# An antibody Fv against a Massilia PepSY domain-containing protein

The starting design is an antibody Fv that sits on a PepSY domain-containing protein from Massilia, mainly through its heavy chain loops. All structures and binding effects described here are computed, not measured.

Target sequence: MIAGALIAVLSGAACANPVHMTLAKMTQTKRKAALGEAVTDAGIKCIGIKRAIYQGSDERDTALWSARCVDGRLFAVEIDSDAQGTTRVQRCKSRKRGASNCKFKGRF

Starting design: VH: EVQLVESGGGLVQPGRSLRLSCTASGFTFSIYYMDWVRQAPGKGLEWVAEIHHLADDIHTEYAESVKGRFTISRDDSKSIVYLQMNSLRTEDTALYYCTREKLKTEGGSYYYIMDVWGKGTTVTVSS VL: DIQMTQSPSSVSASVGDRVTITCRASQSIDDDLNWYQQKPGKAPKLLIYKASTLQSGVPSRFSGSGSGTDFTLTISSLQPEDFASYFCQQDEDRPITFGGGTKVEME

In silico complex, binder last:
Amino acid sequence: MIAGALIAVLSGAACANPVHMTLAKMTQTKRKAALGEAVTDAGIKCIGIKRAIYQGSDERDTALWSARCVDGRLFAVEIDSDAQGTTRVQRCKSRKRGASNCKFKGRF
Amino acid sequence: EVQLVESGGGLVQPGRSLRLSCTASGFTFSIYYMDWVRQAPGKGLEWVAEIHHLADDIHTEYAESVKGRFTISRDDSKSIVYLQMNSLRTEDTALYYCTREKLKTEGGSYYYIMDVWGKGTTVTVSS
Amino acid sequence: DIQMTQSPSSVSASVGDRVTITCRASQSIDDDLNWYQQKPGKAPKLLIYKASTLQSGVPSRFSGSGSGTDFTLTISSLQPEDFASYFCQQDEDRPITFGGGTKVEME
């Protein structure tokens, strides 16, 4: 639902990710709500997002956000550059116990 | 064409200040982490600082050797990253590169590379 | 901090030679290792990331291997444009650190 509301803007930076650009311009409160909805839409119960940080975009302009749920779980939220902002969510494992796929910048 | 152009280097006395600028073009500046990396004459590369996107949640990191003296900042509307260098020391003498960090995502794994570098601007701190 | 130690510091070689450069991390960095080439008076250029993945446009004579603490860059048949300095760089933990470099020079 919030993803639908995020679609609206195809600015002069059209080679970028329009849904990500909308998310990046939000306040932290609104951004946490949108990312929390993305986590819930992926079938994962999270009461709310405690912290979210933009981690960068790849060569396909897929944007990566890290999101920590209030229960301590950490998620990677990938947002593709299509008009709908196709979103994938994966749970991060501890670096000491699993793959290094959620090596995030910034403090969580 | 993706480019980074540094400017603002020069000769200064110890204890003085200098501000470096790095002008970016050819890419969407606001979605990239930007870094400063320096290279003292005849020496290797030393990472100096990084800056995240400037939204409400600005993240910067510094090498211990420059913490408290250097400040990295960015102006996304002008596509410029800055390095304010205060209390300069002779050991800060180096060629200063601006570089872009790009995220690589492959199979759910995430990596960062410094894929674009400027030509550098020289800072000489000497009595 | 993670220390990156490169060896050798320099190597003299001829066109066509196989050149091997090593990089050792002071603690495990999994595969979070990049290799850069730097020609005199020029900025570094990325060659390899994730220990073994070639950056787009990099000739296949360059290869990388290793994981954990020990990493190798190999140039299978040295070309005239390959005389340069080479640096490894880890991005496992802050601060980001580079190896001391290896200068590949003409015999």

Residues are numbered sequentially along each chain, not by an antibody scheme. Heavy CDR-H3 lies across the target's strands and adjoining loops, while CDR-H1 and CDR-H2 gather around target Tyr54. Heavy Glu50 and Glu101 form salt bridges with target Lys105, and light Asp32 and Glu92 with target Lys103.

## 1. Heavy isoleucine 31 to lysine

Heavy Ile31 rests against target His20, and its backbone hydrogen-bonds to target Tyr54. Is lysine here good or bad for binding?

Good, by prediction, and this mutant becomes the working design. Lys31 meets target Ser57 and forms a salt bridge with target Asp61. That charge pair probably outweighs the packing lost here and elsewhere.

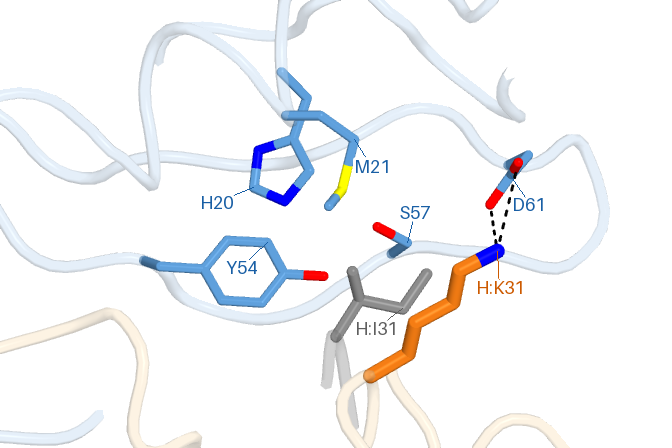
Heavy isoleucine 31 to lysine, with the old side chain gray, the new one orange, and target residues including His20, Ser57 and Asp61 blue. These views use one predicted model apiece and draw its polar contacts as dashes; the text goes by what most predictions agree on, which may be fewer bonds.

## 2. Heavy tyrosine 33 to tryptophan

In the starting design, heavy Tyr33 hydrogen-bonds to the backbone of target Tyr54 and touches target Gln55 and Lys105. Would skipping the tryptophan mutant mean missing a better binder?

No, predicted binding is about the same, so tyrosine stays. Trp33 keeps only the Lys105 contact, which suggests that either aromatic ring can do this job.

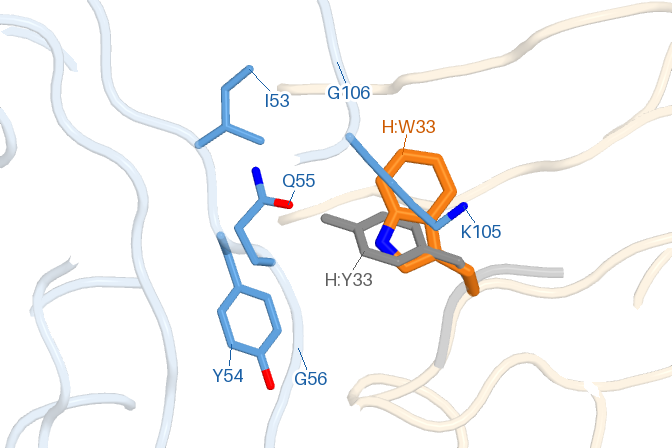
Heavy tyrosine 33 to tryptophan, with target Tyr54, Gln55 and Lys105.

## 3. Heavy chain unchanged, light glutamate 92 to histidine

Light Glu92 touches target Gly98 and pairs with target Lys103. Suppose histidine were present: would the antibody be a poorer binder?

No, it is predicted to be a better one, and the mutation is kept. His92 lies against target Ala99, while heavy Asp56 gains a salt bridge to target Arg31. The benefit may be indirect, since a local salt bridge is given up.

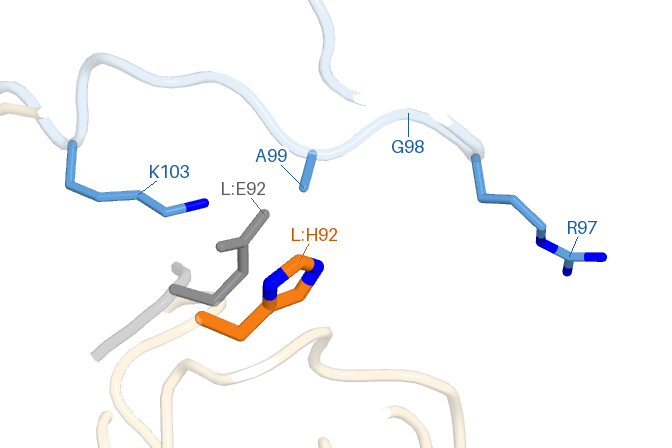
Light glutamate 92 to histidine, with target Gly98, Ala99 and Lys103.

## 4. Heavy threonine 105 to glutamate

Heavy Thr105 hydrogen-bonds to target Asp58 and Arg60. Does glutamate bring stronger binding than the working design's?

No, modelled binding weakens greatly, and threonine stays. Glu105 loses those bonds and sits near target Glu78, where like charges probably repel. Neighbouring heavy Lys104 also loses its salt bridge to target Glu59.

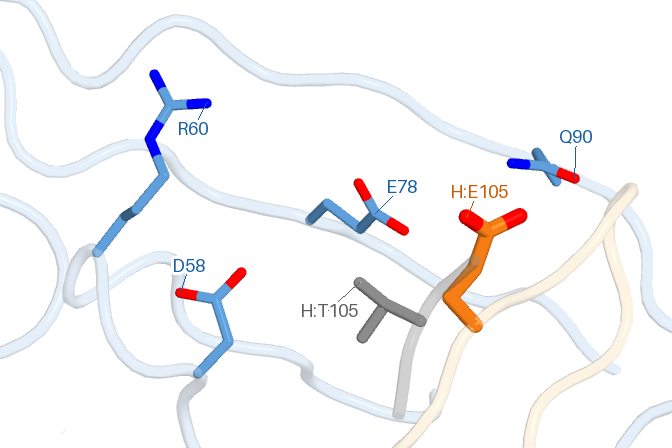
Heavy threonine 105 to glutamate, with target Asp58, Arg60 and Glu78.

## 5. Heavy glutamate 101 to alanine and leucine 103 to aspartate

Heavy Glu101 pairs with target Lys105, and heavy Leu103 covers target Gly56, Ser57 and Leu64. How does the double mutant compare with the working design?

It is predicted to bind far more weakly and is discarded. Its placement is too uncertain for contacts to be read. Removing a salt bridge and putting charge on a nonpolar contact could each hurt, but their effects cannot be separated.

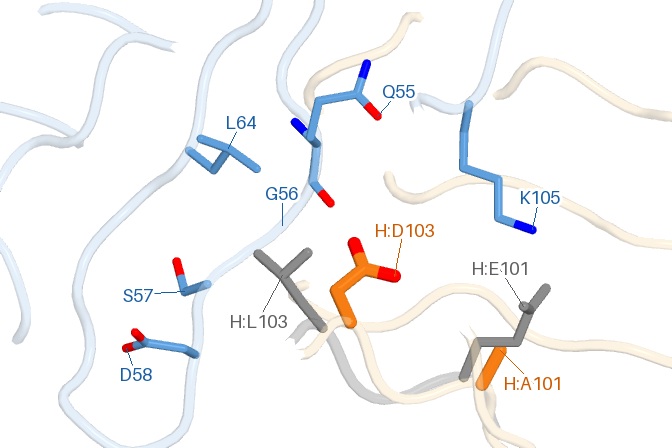
Heavy glutamate 101 to alanine and leucine 103 to aspartate, laid onto the earlier design's pose, with target Gly56, Leu64 and Lys105.

## 6. Heavy alanine 55 to valine

Heavy Ala55 touches only target Ala24. It may be a basic question, but what does valine do to affinity?

It raises predicted affinity and joins the working design. Val55 keeps that contact and also reaches target Tyr54 and Trp65, although heavy Leu54 lets go of Tyr54. The branched side chain seems to fill a hydrophobic patch better.

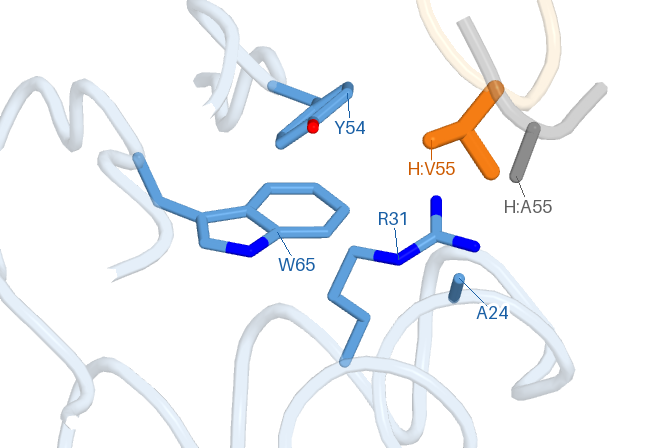
Heavy alanine 55 to valine, with target Ala24, Tyr54 and Trp65.

## 7. Heavy tyrosine 112 to threonine

Heavy Tyr112 hydrogen-bonds to the backbone and side chain of target Gln55 and leans on target Lys105. Good or bad for binding: threonine in its place?

Very bad, as computed, so tyrosine remains. Thr112 still touches Lys105 but loses the Gln55 bonds, presumably because its hydroxyl cannot reach as far.

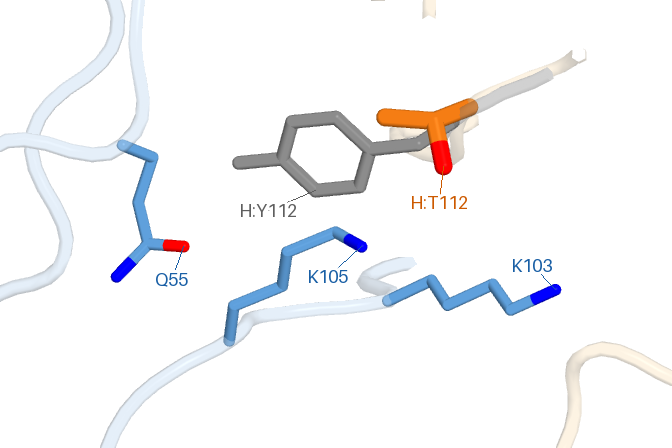
Heavy tyrosine 112 to threonine, with target Gln55 and Lys105.

## 8. Heavy aspartate 56 to glutamine and tyrosine 112 to glutamine

Heavy Asp56 hydrogen-bonds to target Gln28 and pairs with target Arg31, while heavy Tyr112 holds target Gln55. If I left this mutant out, would I miss a better binder?

No, drop it; predicted binding falls steeply. Gln56 hydrogen-bonds to Arg31 but loses the salt bridge and the Gln28 bond. Gln112 bonds to the backbone of Gln55 but no longer to its side chain. Either mutation could be responsible.

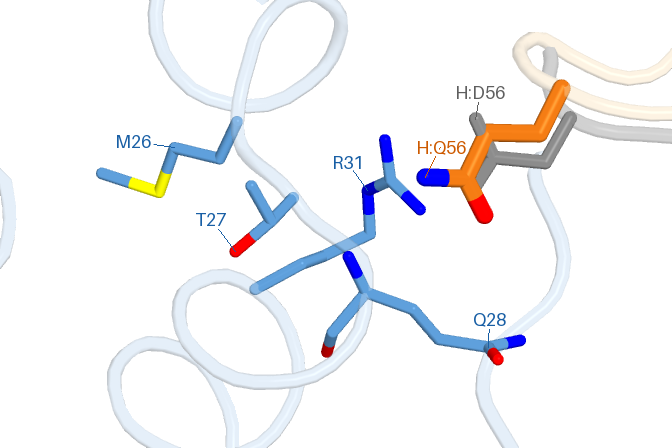
Heavy aspartate 56 to glutamine, with target Gln28 and Arg31.

## 9. Heavy tyrosine 110 to arginine

Heavy Tyr110 nestles among target Leu64, Ala76, Glu78 and Cys102, hydrogen-bonding to Glu78. With arginine there, would the antibody be a poorer binder?

No, it is modelled as about equally good, and the working design is unchanged. The pose shifts, and Arg110 keeps Leu64 and Cys102, forms a salt bridge with Glu78 and hydrogen-bonds to target Gln90. Its long stem and charged tip apparently stand in for the ring and hydroxyl.

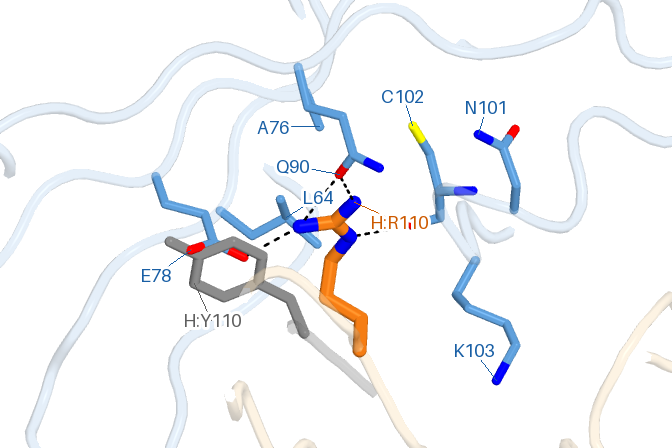
Heavy tyrosine 110 to arginine, with the old binder laid onto the new pose beside target Leu64, Glu78 and Gln90.

## 10. Heavy serine 109 to asparagine and light histidine 92 to tyrosine

Heavy Ser109 only grazes target Asn101, as light His92 now does target Arg95 and Lys103. Do these mutations together strengthen binding?

Yes, stronger binding is predicted, and both are carried forward. The new side chains remain just as peripheral, though heavy His59 gains a hydrogen bond to the backbone of target Gly106. The local contacts do not explain the gain, and neither mutation can be credited alone.

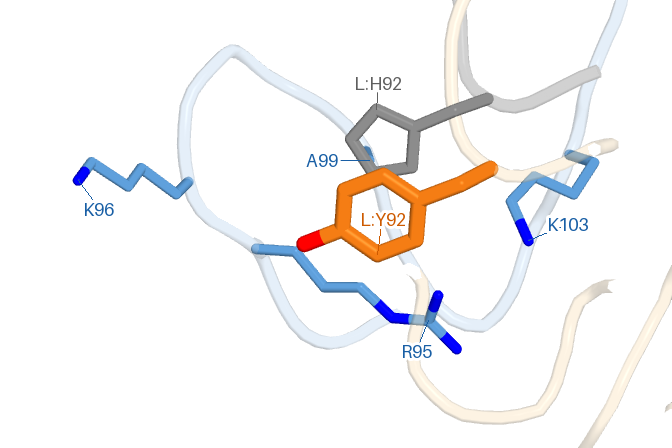
Light histidine 92 to tyrosine, with target Arg95 and Lys103.

## 11. Light tyrosine 92 to lysine

Light Tyr92 brushes target Arg95 and Lys103. How does the lysine mutant bind compared with the working design?

More weakly, in the prediction, so tyrosine is retained. Lys92 makes only faint contact with Lys103, and the bond from heavy His59 to target Gly106 disappears. Positive charge may be unwelcome beside these basic target residues.

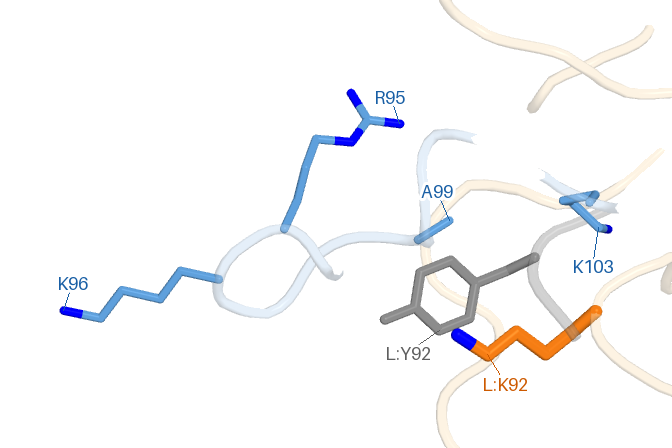
Light tyrosine 92 to lysine, with target Arg95, Lys96 and Lys103.

## 12. Heavy lysine 102 to asparagine and threonine 105 to isoleucine

Heavy Lys102 hardly reaches target Glu59, while heavy Thr105 bonds to target Asp58 and Arg60. Put simply, what does this pair of mutations do to affinity?

It reduces computed affinity, and neither is kept. Asn102 stays marginal, and Ile105 rests against target Asp58 and Thr62 without hydrogen bonds. The missing hydroxyl is a plausible cause, though it is not tested alone.

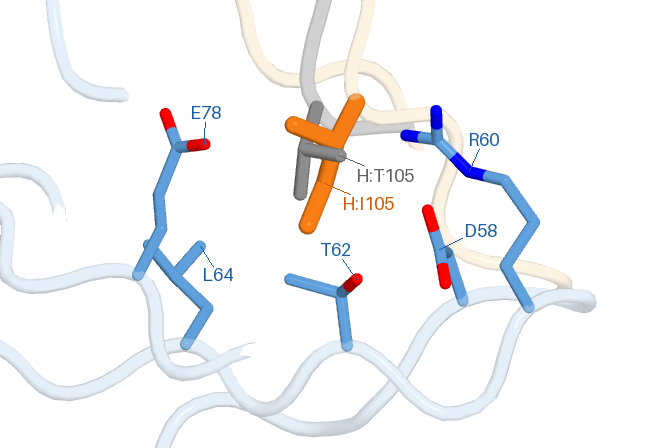
Heavy threonine 105 to isoleucine, with target Asp58, Arg60 and Thr62.

## 13. Heavy tyrosine 110 to glutamine

Heavy Tyr110 now contacts target Leu64, Ala76, Glu78, Gln90 and Cys102. Is glutamine good or bad for binding?

Bad, by prediction, and tyrosine stays. Gln110 touches Leu64 and bonds to the backbone of target Lys103, but loses the Glu78 bond and most of the packing. Unlike arginine, it seems too short to span this site.

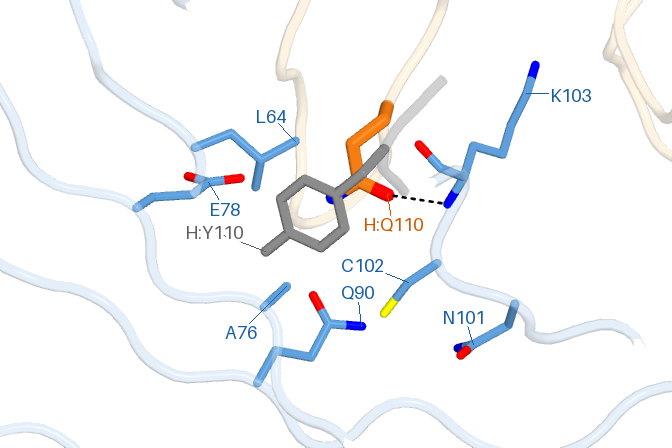
Heavy tyrosine 110 to glutamine, with target Leu64, Glu78 and Lys103.

## 14. Heavy threonine 105 to serine and light tyrosine 92 to leucine

Heavy Thr105 bonds to target Asp58 and Arg60, and light Tyr92 skims target Arg95 and Lys103. Would passing over this mutant cost me a better binder?

No, predicted binding declines sharply, and it is set aside. Ser105 touches Asp58 but loses the hydrogen bonds despite its hydroxyl, and Leu92 scarcely meets Lys103. Threonine's methyl group may help orient its hydroxyl, although the light mutation could also contribute.

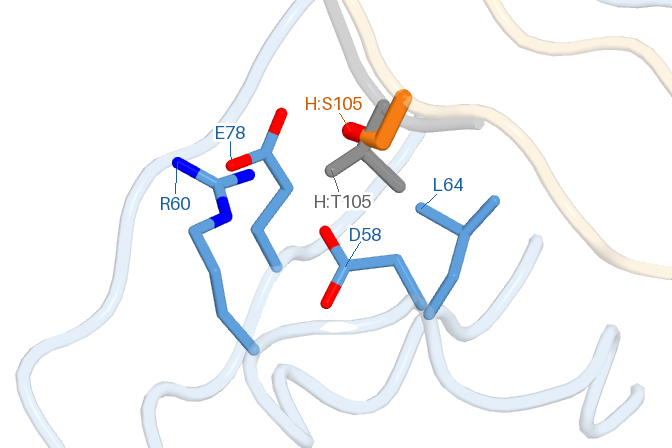
Heavy threonine 105 to serine, with target Asp58 and Arg60.

## Which design comes out best?

Mutant 10 does, and it is predicted to bind far better than the start. It carries heavy isoleucine 31 to lysine, alanine 55 to valine and serine 109 to asparagine, plus light glutamate 92 to tyrosine by way of histidine.

Final design: VH: EVQLVESGGGLVQPGRSLRLSCTASGFTFSKYYMDWVRQAPGKGLEWVAEIHHLVDDIHTEYAESVKGRFTISRDDSKSIVYLQMNSLRTEDTALYYCTREKLKTEGGNYYYIMDVWGKGTTVTVSS VL: DIQMTQSPSSVSASVGDRVTITCRASQSIDDDLNWYQQKPGKAPKLLIYKASTLQSGVPSRFSGSGSGTDFTLTISSLQPEDFASYFCQQDYDRPITFGGGTKVEME

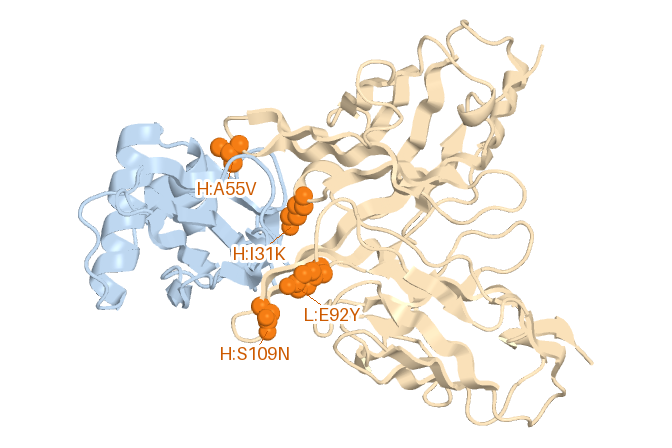
The final complex, with the target pale blue, the binder pale orange and side chains that differ from the start as orange spheres.

## What does this target want from a binder?

The predictions favor an interface built around heavy CDR-H3. There they favor threonine at 105 for target Asp58 and Arg60, tyrosine at 112 for target Gln55, and a large side chain at 110, tyrosine or arginine, that reaches both target Leu64 and Glu78. The acidic heavy Asp56 and Glu101 and the hydrophobic heavy Leu103 also look worth keeping, though each is changed only in a double mutant.

Around that core, they favor a positive charge at heavy 31 for target Asp61, valine at heavy 55 against target Tyr54 and Trp65, and light Tyr92 together with heavy Asn109. Heavy 33 accepts tyrosine or tryptophan.

They disfavor negative charge at heavy 105, lysine at light 92, and shorter replacements for the tyrosines at heavy 110 and 112, even ones that can still form hydrogen bonds.